Researcher: The target is the uncharacterized Saccharomyces cerevisiae protein YLR179C: MSSAIVAKLNKEDIIKDTVKDLAFEILGELSVSYVDSDDIKLGNPMPMEATQAAPTIKFTPFDKSQLSAEDKLALLMTDPDAPSRTEHKWSEVCHYIITDIPVEYGPGGDIAISGKGVVRNNYIGPGPPKNSGYHRYVFFLCKQPKGADSSTFTKVENIISWGYGTPGAGAYDYIKENNLQLVGANYYMVENTTVDFNYDM

The starting antibody Fv, numbered sequentially along each chain, is: VH: QVQLVQSGAEVKKPGSSVKVSCKASGYTFTSYYMHWVRQAPGQGLEWIGAINPDSGNTAYNQKFQGRATITADKSTSTAYMELSSLRSEDTAVYYCAKDRYGLEEAFDYWGQGTLVTVSS VL: QIQLTQSPSSLSASVGDRVTITCSASSSVRYMYWYQQKPGKAPKAWIYTAYNRASGVPSRFSGSGSGTDYTLTISSLQPEDFATYYCQQYHRYPLTFGGGTKVEIK

Backbone model:
Amino acid sequence: MSSAIVAKLNKEDIIKDTVKDLAFEILGELSVSYVDSDDIKLGNPMPMEATQAAPTIKFTPFDKSQLSAEDKLALLMTDPDAPSRTEHKWSEVCHYIITDIPVEYGPGGDIAISGKGVVRNNYIGPGPPKNSGYHRYVFFLCKQPKGADSSTFTKVENIISWGYGTPGAGAYDYIKENNLQLVGANYYMVENTTVDFNYDM
Amino acid sequence: QVQLVQSGAEVKKPGSSVKVSCKASGYTFTSYYMHWVRQAPGQGLEWIGAINPDSGNTAYNQKFQGRATITADKSTSTAYMELSSLRSEDTAVYYCAKDRYGLEEAFDYWGQGTLVTVSS
Amino acid sequence: QIQLTQSPSSLSASVGDRVTITCSASSSVRYMYWYQQKPGKAPKAWIYTAYNRASGVPSRFSGSGSGTDYTLTISSLQPEDFATYYCQQYHRYPLTFGGGTKVEIK
Repeated sequence: MSSAIVAKLNKEDIIKDTVKDLAFEILGELSVSYVDSDDIKLGNPMPMEATQAAPTIKFTPFDKSQLSAEDKLALLMTDPDAPSRTEHKWSEVCHYIITDIPVEYGPGGDIAISGKGVVRNNYIGPGPPKNSGYHRYVFFLCKQPKGADSSTFTKVENIISWGYGTPGAGAYDYIKENNLQLVGANYYMVENTTVDFNYDM
Repeated sequence: QVQLVQSGAEVKKPGSSVKVSCKASGYTFTSYYMHWVRQAPGQGLEWIGAINPDSGNTAYNQKFQGRATITADKSTSTAYMELSSLRSEDTAVYYCAKDRYGLEEAFDYWGQGTLVTVSS
Repeated sequence: QIQLTQSPSSLSASVGDRVTITCSASSSVRYMYWYQQKPGKAPKAWIYTAYNRASGVPSRFSGSGSGTDYTLTISSLQPEDFATYYCQQYHRYPLTFGGGTKVEIK
């Protein structure tokens, strides 16, 4: 389970480009789904139009014993490919931050992520530039430090480079700075194929 | 550094045409729409139209359809807006503005503006 | 075409006041955008995607809203905030702006 997820993330350079040297262990499946669209399948392409409203996000641990009722979770969403896969002048772009998500299991043994906790940065749907190719939109689920005061977590006041002021800064820096523990990941790909100036059709 | 530099102010007679230029630098010109917006003295902002410099495709506010012509020259990274059959109410500052990345969204950089005065 | 109605068209306020500007769209838009313009200057991007401040915009500015009704709030007005503010939609062509709200010294 976790080895297959890690293998996919490695194959698609998610680890190299966004996780870098962070210690991590994938503890479950992070599910991301959009209304009227196929579920996210670790790197599948998604139509840009389908990703504009905030998704439903759930987490299903492989082993519940590695999360306690006192744990709090944080969700991060990032685009490491701004303006493109080969140009990183604006990378990473922050798309979503939720903190203080409680470990509470639903009937299916999953934890509701979306709609819980405290939204620190509102969802911004994928918006890659035309002719920039596919961008990776990466979701990270993290365990917060035991007893952490999330009001002290870094405030992301500019989505470009997560406000760190250094091209390429983003989720890695946020996770490291706030002592978060990466426990789940998923991603999909979006490119902008919209026709110019829609109304000319 | 992104920069949009527009041509200088113009004084025109009614019935004539004006062509305003906007030279872009500091980014990949063909990757973003270029918009044209005008502002009459003491008035608000009015979108004229836009061009995709890569494809040459254009869109126009219906109010200007038939009078406005927007073009782009990839080799000089320069966009142009021409307004024909000028009237006194076309007296305005004309701006070019770069589309932001990704989704078609807000304009992140604006030219300095070009005052066009139409008087008899 | 989506019409944007800003309210008020102008307001007078003192330094330190809380100021709220509204923008109402004739039909639902995905996001609202805001610009600040000072006399004789080009507009500056101020708020992206309803909520996000552009680089260099002070934290006293906040945007909110969804659907048809959006607001720009200045929590404690400063001398440099006296300007005209415009909302803009980029949901559907033609792109349209609100009529502007001029914020003046009381």

Modeller: All the structures and binding outcomes here are computational estimates, and none has been measured.

Researcher: If the VH T58N design were made, would it lose grip on the target?

Modeller: No, its predicted grip stays about the same. With either threonine or asparagine at this CDR-H2 position, the antibody has no reliable placement, so there are no contacts to interpret. The starting design remains our reference.

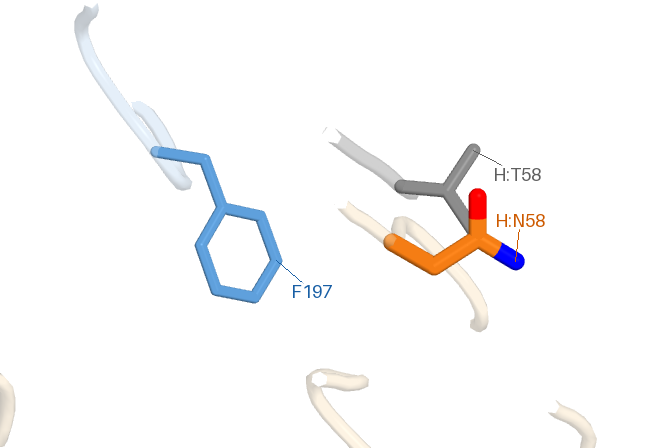
VH T58N with target Phe197, showing the old side chain in gray, the new one in orange and the target in blue. Each close-up shows one of several predicted models, with close polar atoms joined by dashes; some don't hold up in repeat predictions, and the text doesn't count them.

Researcher: Is VL T49S, in CDR-L2, an improvement or a regression?

Modeller: Neither; it is predicted to bind on par. Serine keeps the hydroxyl and drops a methyl group, and the pose is still uncertain. The reference stands.

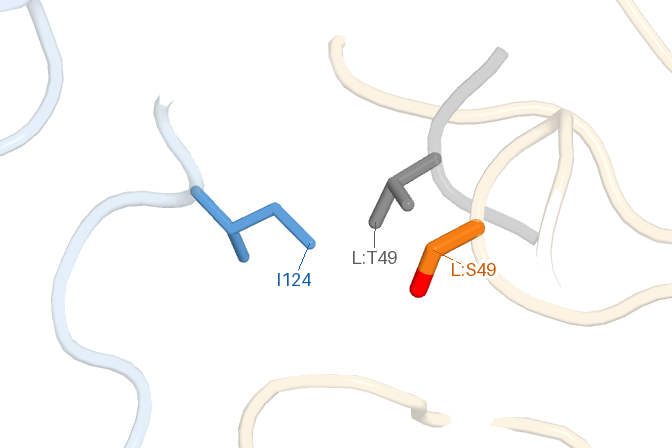
VL T49S with target Ile124.

Researcher: Will the target be bound less tightly after VL T49F?

Modeller: No, far more tightly in the prediction. The antibody now takes a well-defined pose, with VL Phe49 against target Ile124 and Ile159. A large nonpolar ring can probably cover these hydrophobic loop residues in a way that small, polar threonine and serine cannot. This design becomes the reference.

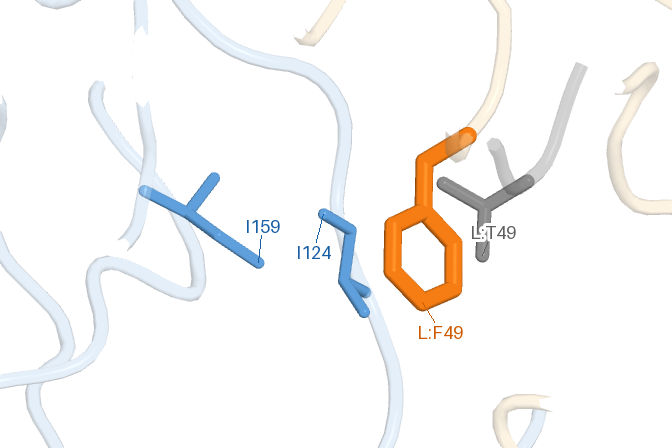
VL T49F with target Ile124 and Ile159.

Researcher: Would VL Y93L, in CDR-L3, loosen the grip?

Modeller: No, the modelled grip is much the same. Tyrosine rests on target Phe197, while leucine touches both Phe197 and Tyr199. Elsewhere, VH gains hydrogen bonds to target Lys130 and Asn131, but VL loses some packing on target Ile124 and Ile159. These may cancel out, and the change is not kept.

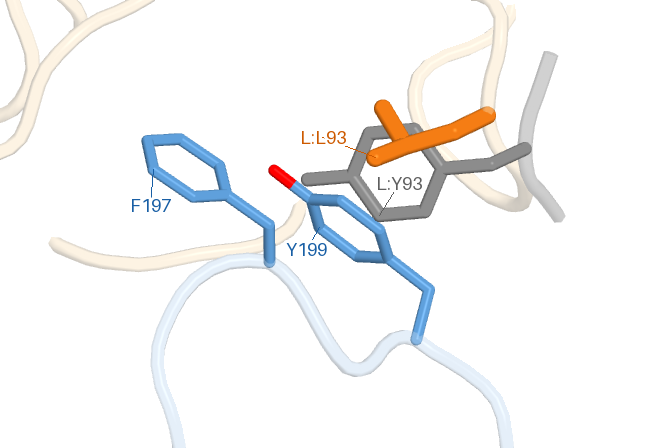
VL Y93L with target Phe197 and Tyr199.

Researcher: In terms of binding, is VH E105V an improvement or a regression?

Modeller: Neither; it is computed to match the reference, which stays. Neither glutamate nor valine makes a lasting target contact from this CDR-H3 position. The pose shifts, bringing VH Tyr32 onto target Trp90 while VL Tyr31 and Tyr51 leave target Ile124, with no net benefit.

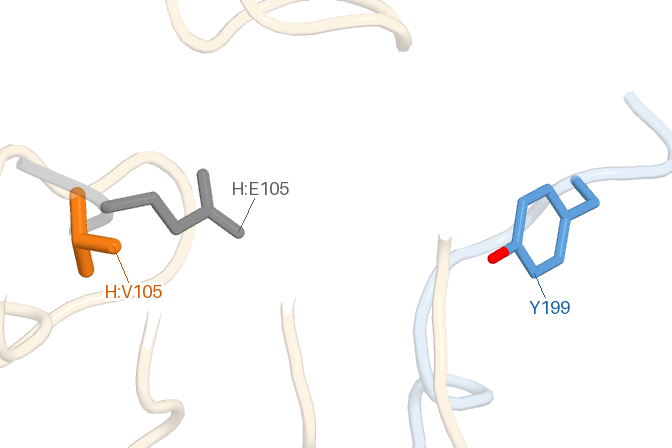
VH E105V with target Tyr199.

Researcher: Will the target be held less tightly after VH E105H?

Modeller: No, about equally tightly, by prediction. Histidine also finds no steady partner. VH Val2 picks up target Trp90, and VL Tyr31 loses its hold on target Ile124 and Gly125, among other exchanges. The reference keeps its glutamate.

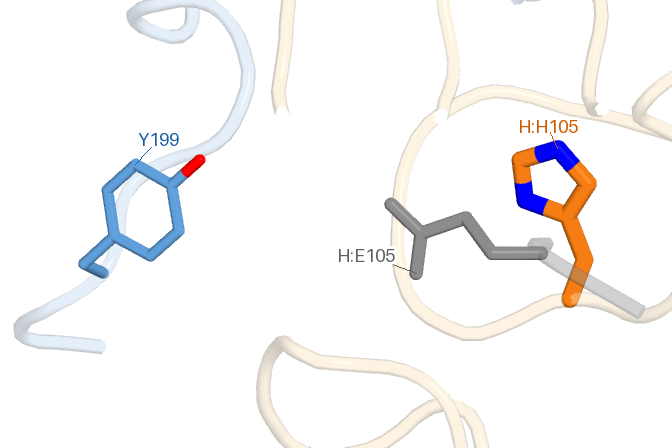
VH E105H with target Tyr199.

Researcher: If VH E105R were made, would it lose grip?

Modeller: No, its grip is expected to tighten. Where glutamate has no stable contact, arginine hydrogen-bonds to the backbone of target Gly125. Removing the negative charge seems insufficient, given valine and histidine, so arginine's long reach toward a backbone carbonyl may be what helps. Other contacts move too: VH Tyr32 gains target Trp90 and Pro129, while VL Tyr31 and Tyr51 leave target Ile124. The change joins VL T49F in the reference.

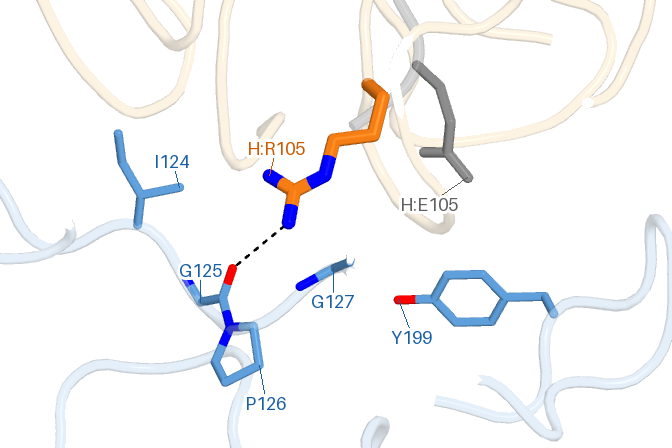
VH E105R with target Ile124, Gly125, Pro126, Gly127 and Tyr199.

Researcher: Is VL F49V a step forward or back from that reference?

Modeller: Neither; predicted binding is on par. The smaller valine keeps target Ile124 but gives up Ile159. The pose shifts, and VH Leu103 and Glu104 take over the packing on target Ile159, which may compensate. The reference retains phenylalanine.

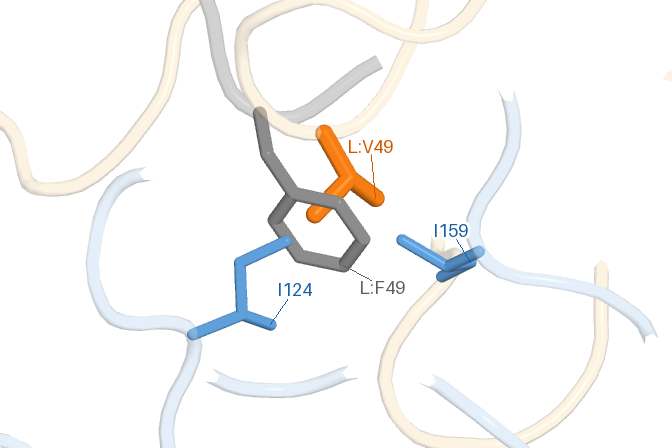
VL F49V with target Ile124 and Ile159.

Researcher: Will binding be weaker after VH R100E, in CDR-H3?

Modeller: No, it is modelled as about equally tight. Arginine only grazes target Ile159 and Ile160, and glutamate makes no persistent contact, so neither charge seems useful here. VH Glu104 gains hydrogen bonds to target Asn192 and Tyr199, perhaps offsetting the lost bond from VH Arg105 to target Gly125. The change is set aside.

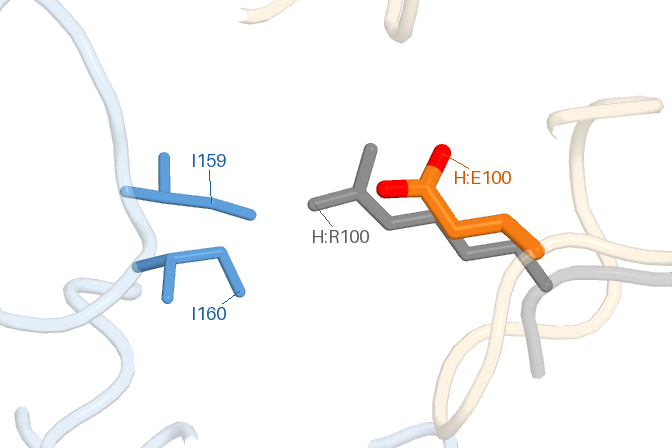
VH R100E with target Ile159 and Ile160.

Researcher: Would the antibody lose grip with VH R100M?

Modeller: No, its predicted grip holds about level. Methionine is nonpolar, but this flexible chain only brushes target Ile159. VH Arg105 again loses its bond to target Gly125, while VH Leu103 gains a backbone bond with target Gly127. The reference is unchanged.

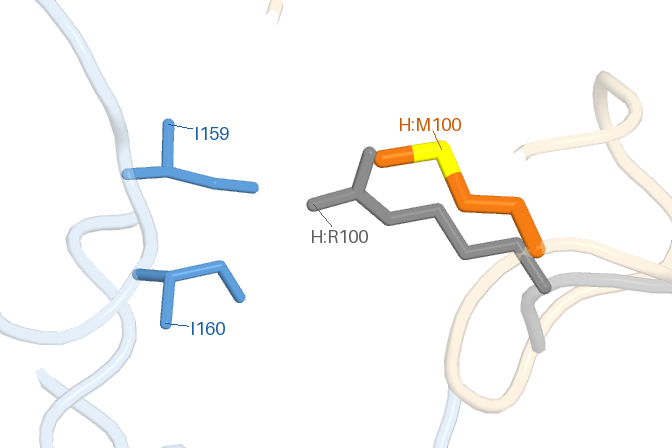
VH R100M with target Ile159 and Ile160.

Researcher: Is VH R100F an improvement or a regression?

Modeller: An improvement in predicted binding. Phenylalanine settles against target Ile159, which arginine only skims. Since glutamate and methionine bring no gain, the likely advantage is a broad, rigid ring that fits against the isoleucine. The change is carried into the reference.

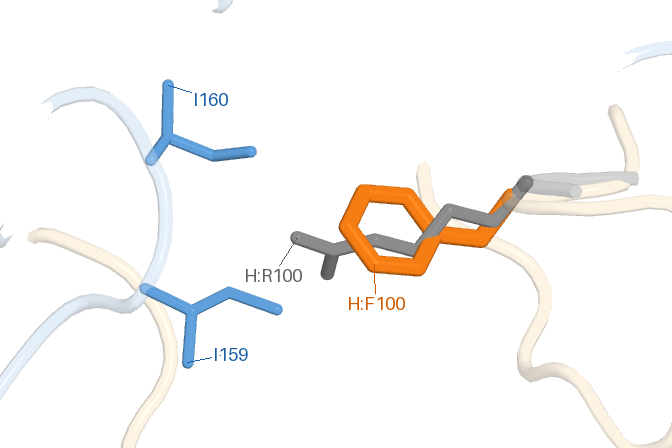
VH R100F with target Ile159 and Ile160.

Researcher: Will the target be bound less tightly after VH Y32W, in CDR-H1?

Modeller: Yes, less tightly, according to the prediction. Both rings lie against target Trp90 and Pro129, so the local contacts do not explain it. VH Tyr101 gains target His95 and Pro126, but VL Arg92 loses its salt bridge to target Asp200, and VL His91 its backbone bond with target Met201. The bulkier ring may unsettle these other parts of the interface. Tyrosine stays.

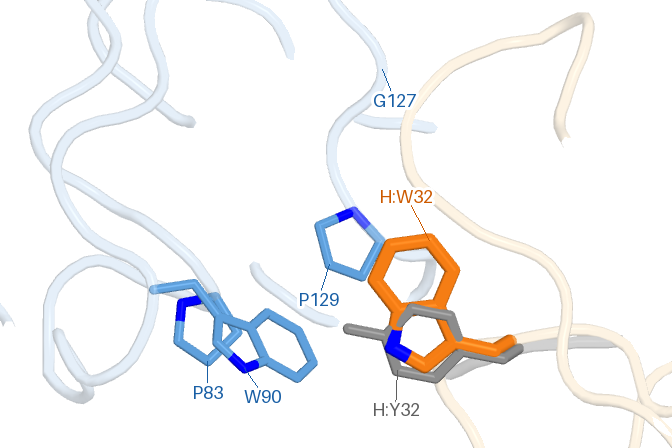
VH Y32W with target Pro83, Trp90, Gly127 and Pro129.

Researcher: If VL F49V were made on the present reference, would it lose grip?

Modeller: Yes, its computed grip loosens. Here both phenylalanine and valine contact target Ile124 alone. With valine, however, VH Phe100 comes off target Ile159 and VL His91 loses its backbone bond with target Met201, despite new contacts from VH Tyr101 and Gly102. The same change is neutral alongside VH Arg100, which suggests that VL Phe49 helps hold VH Phe100 in place. The reference keeps both rings.

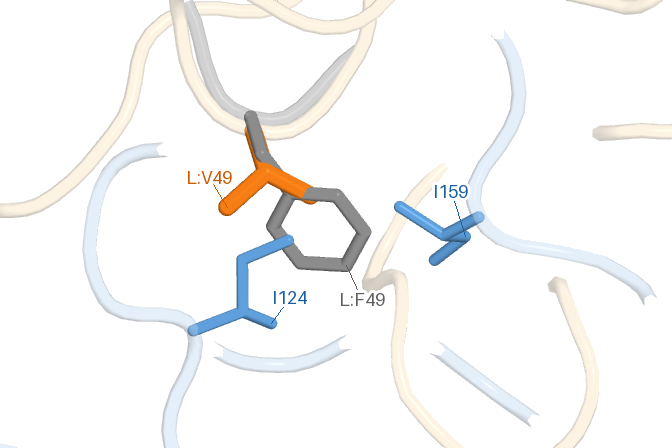
VL F49V with target Ile124 and Ile159.

Researcher: Is VH N57W, in CDR-H2, an improvement or a regression?

Modeller: A large regression in predicted binding. Asparagine both touches and hydrogen-bonds to target Asp196. Tryptophan lies against target Asp196 and Asn198 but lacks that bond. The pose shifts, and VH CDR-H1 loses contacts with target Lys89, Pro129 and Asn131, although VH Leu103 gains target Phe197 and Tyr199. The large ring probably fits poorly where a compact polar group serves the aspartate. The change is dropped.

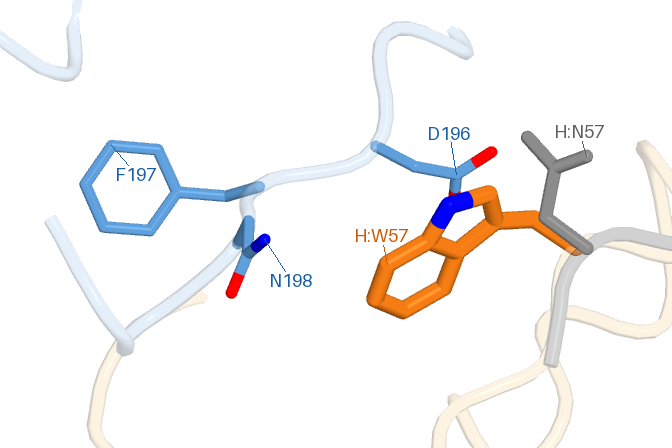
VH N57W with target Asp196, Phe197 and Asn198, the old binder laid onto the new pose.

Researcher: Which design ranks highest overall?

Modeller: The one combining VH R100F/E105R with VL T49F, which has a confidently modelled interface and is predicted to bind far better than the start: VH: QVQLVQSGAEVKKPGSSVKVSCKASGYTFTSYYMHWVRQAPGQGLEWIGAINPDSGNTAYNQKFQGRATITADKSTSTAYMELSSLRSEDTAVYYCAKDFYGLERAFDYWGQGTLVTVSS VL: QIQLTQSPSSLSASVGDRVTITCSASSSVRYMYWYQQKPGKAPKAWIYFAYNRASGVPSRFSGSGSGTDYTLTISSLQPEDFATYYCQQYHRYPLTFGGGTKVEIK

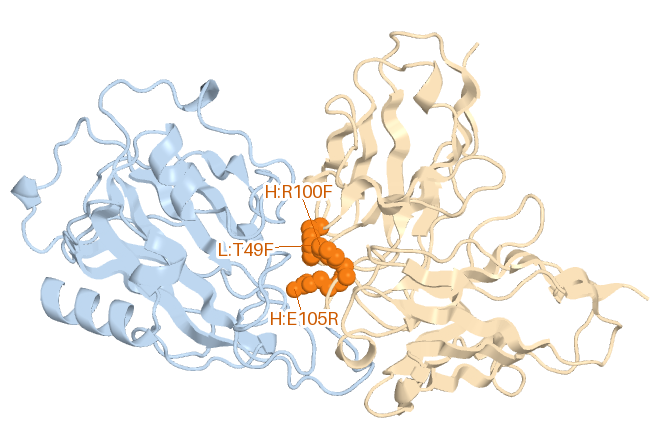
The whole final complex, with the target in pale blue, the binder in pale orange, and the VH R100F/E105R and VL T49F side chains as orange spheres.

Researcher: What does this target want from a binder?

Modeller: The predictions favor phenylalanines at VL 49 and VH 100 to cover target Ile124 and Ile159. At VH 105 they favor arginine, a long hydrogen-bond donor that reaches the backbone of target Gly125 and Pro126.

They also favor keeping VH Tyr32 against target Trp90 and Pro129, and the small, polar VH Asn57, which joins VH Tyr33, Asn52 and Ser55 in bonding to target Asp196. VL 93 accepts tyrosine or leucine against target Phe197. VL Arg53 and Arg92 form salt bridges with target Glu157 and Asp200, respectively, though no design tests them directly.

They argue against tryptophan at VH 32 or 57, and against shrinking VL 49 to valine once VH Phe100 is present.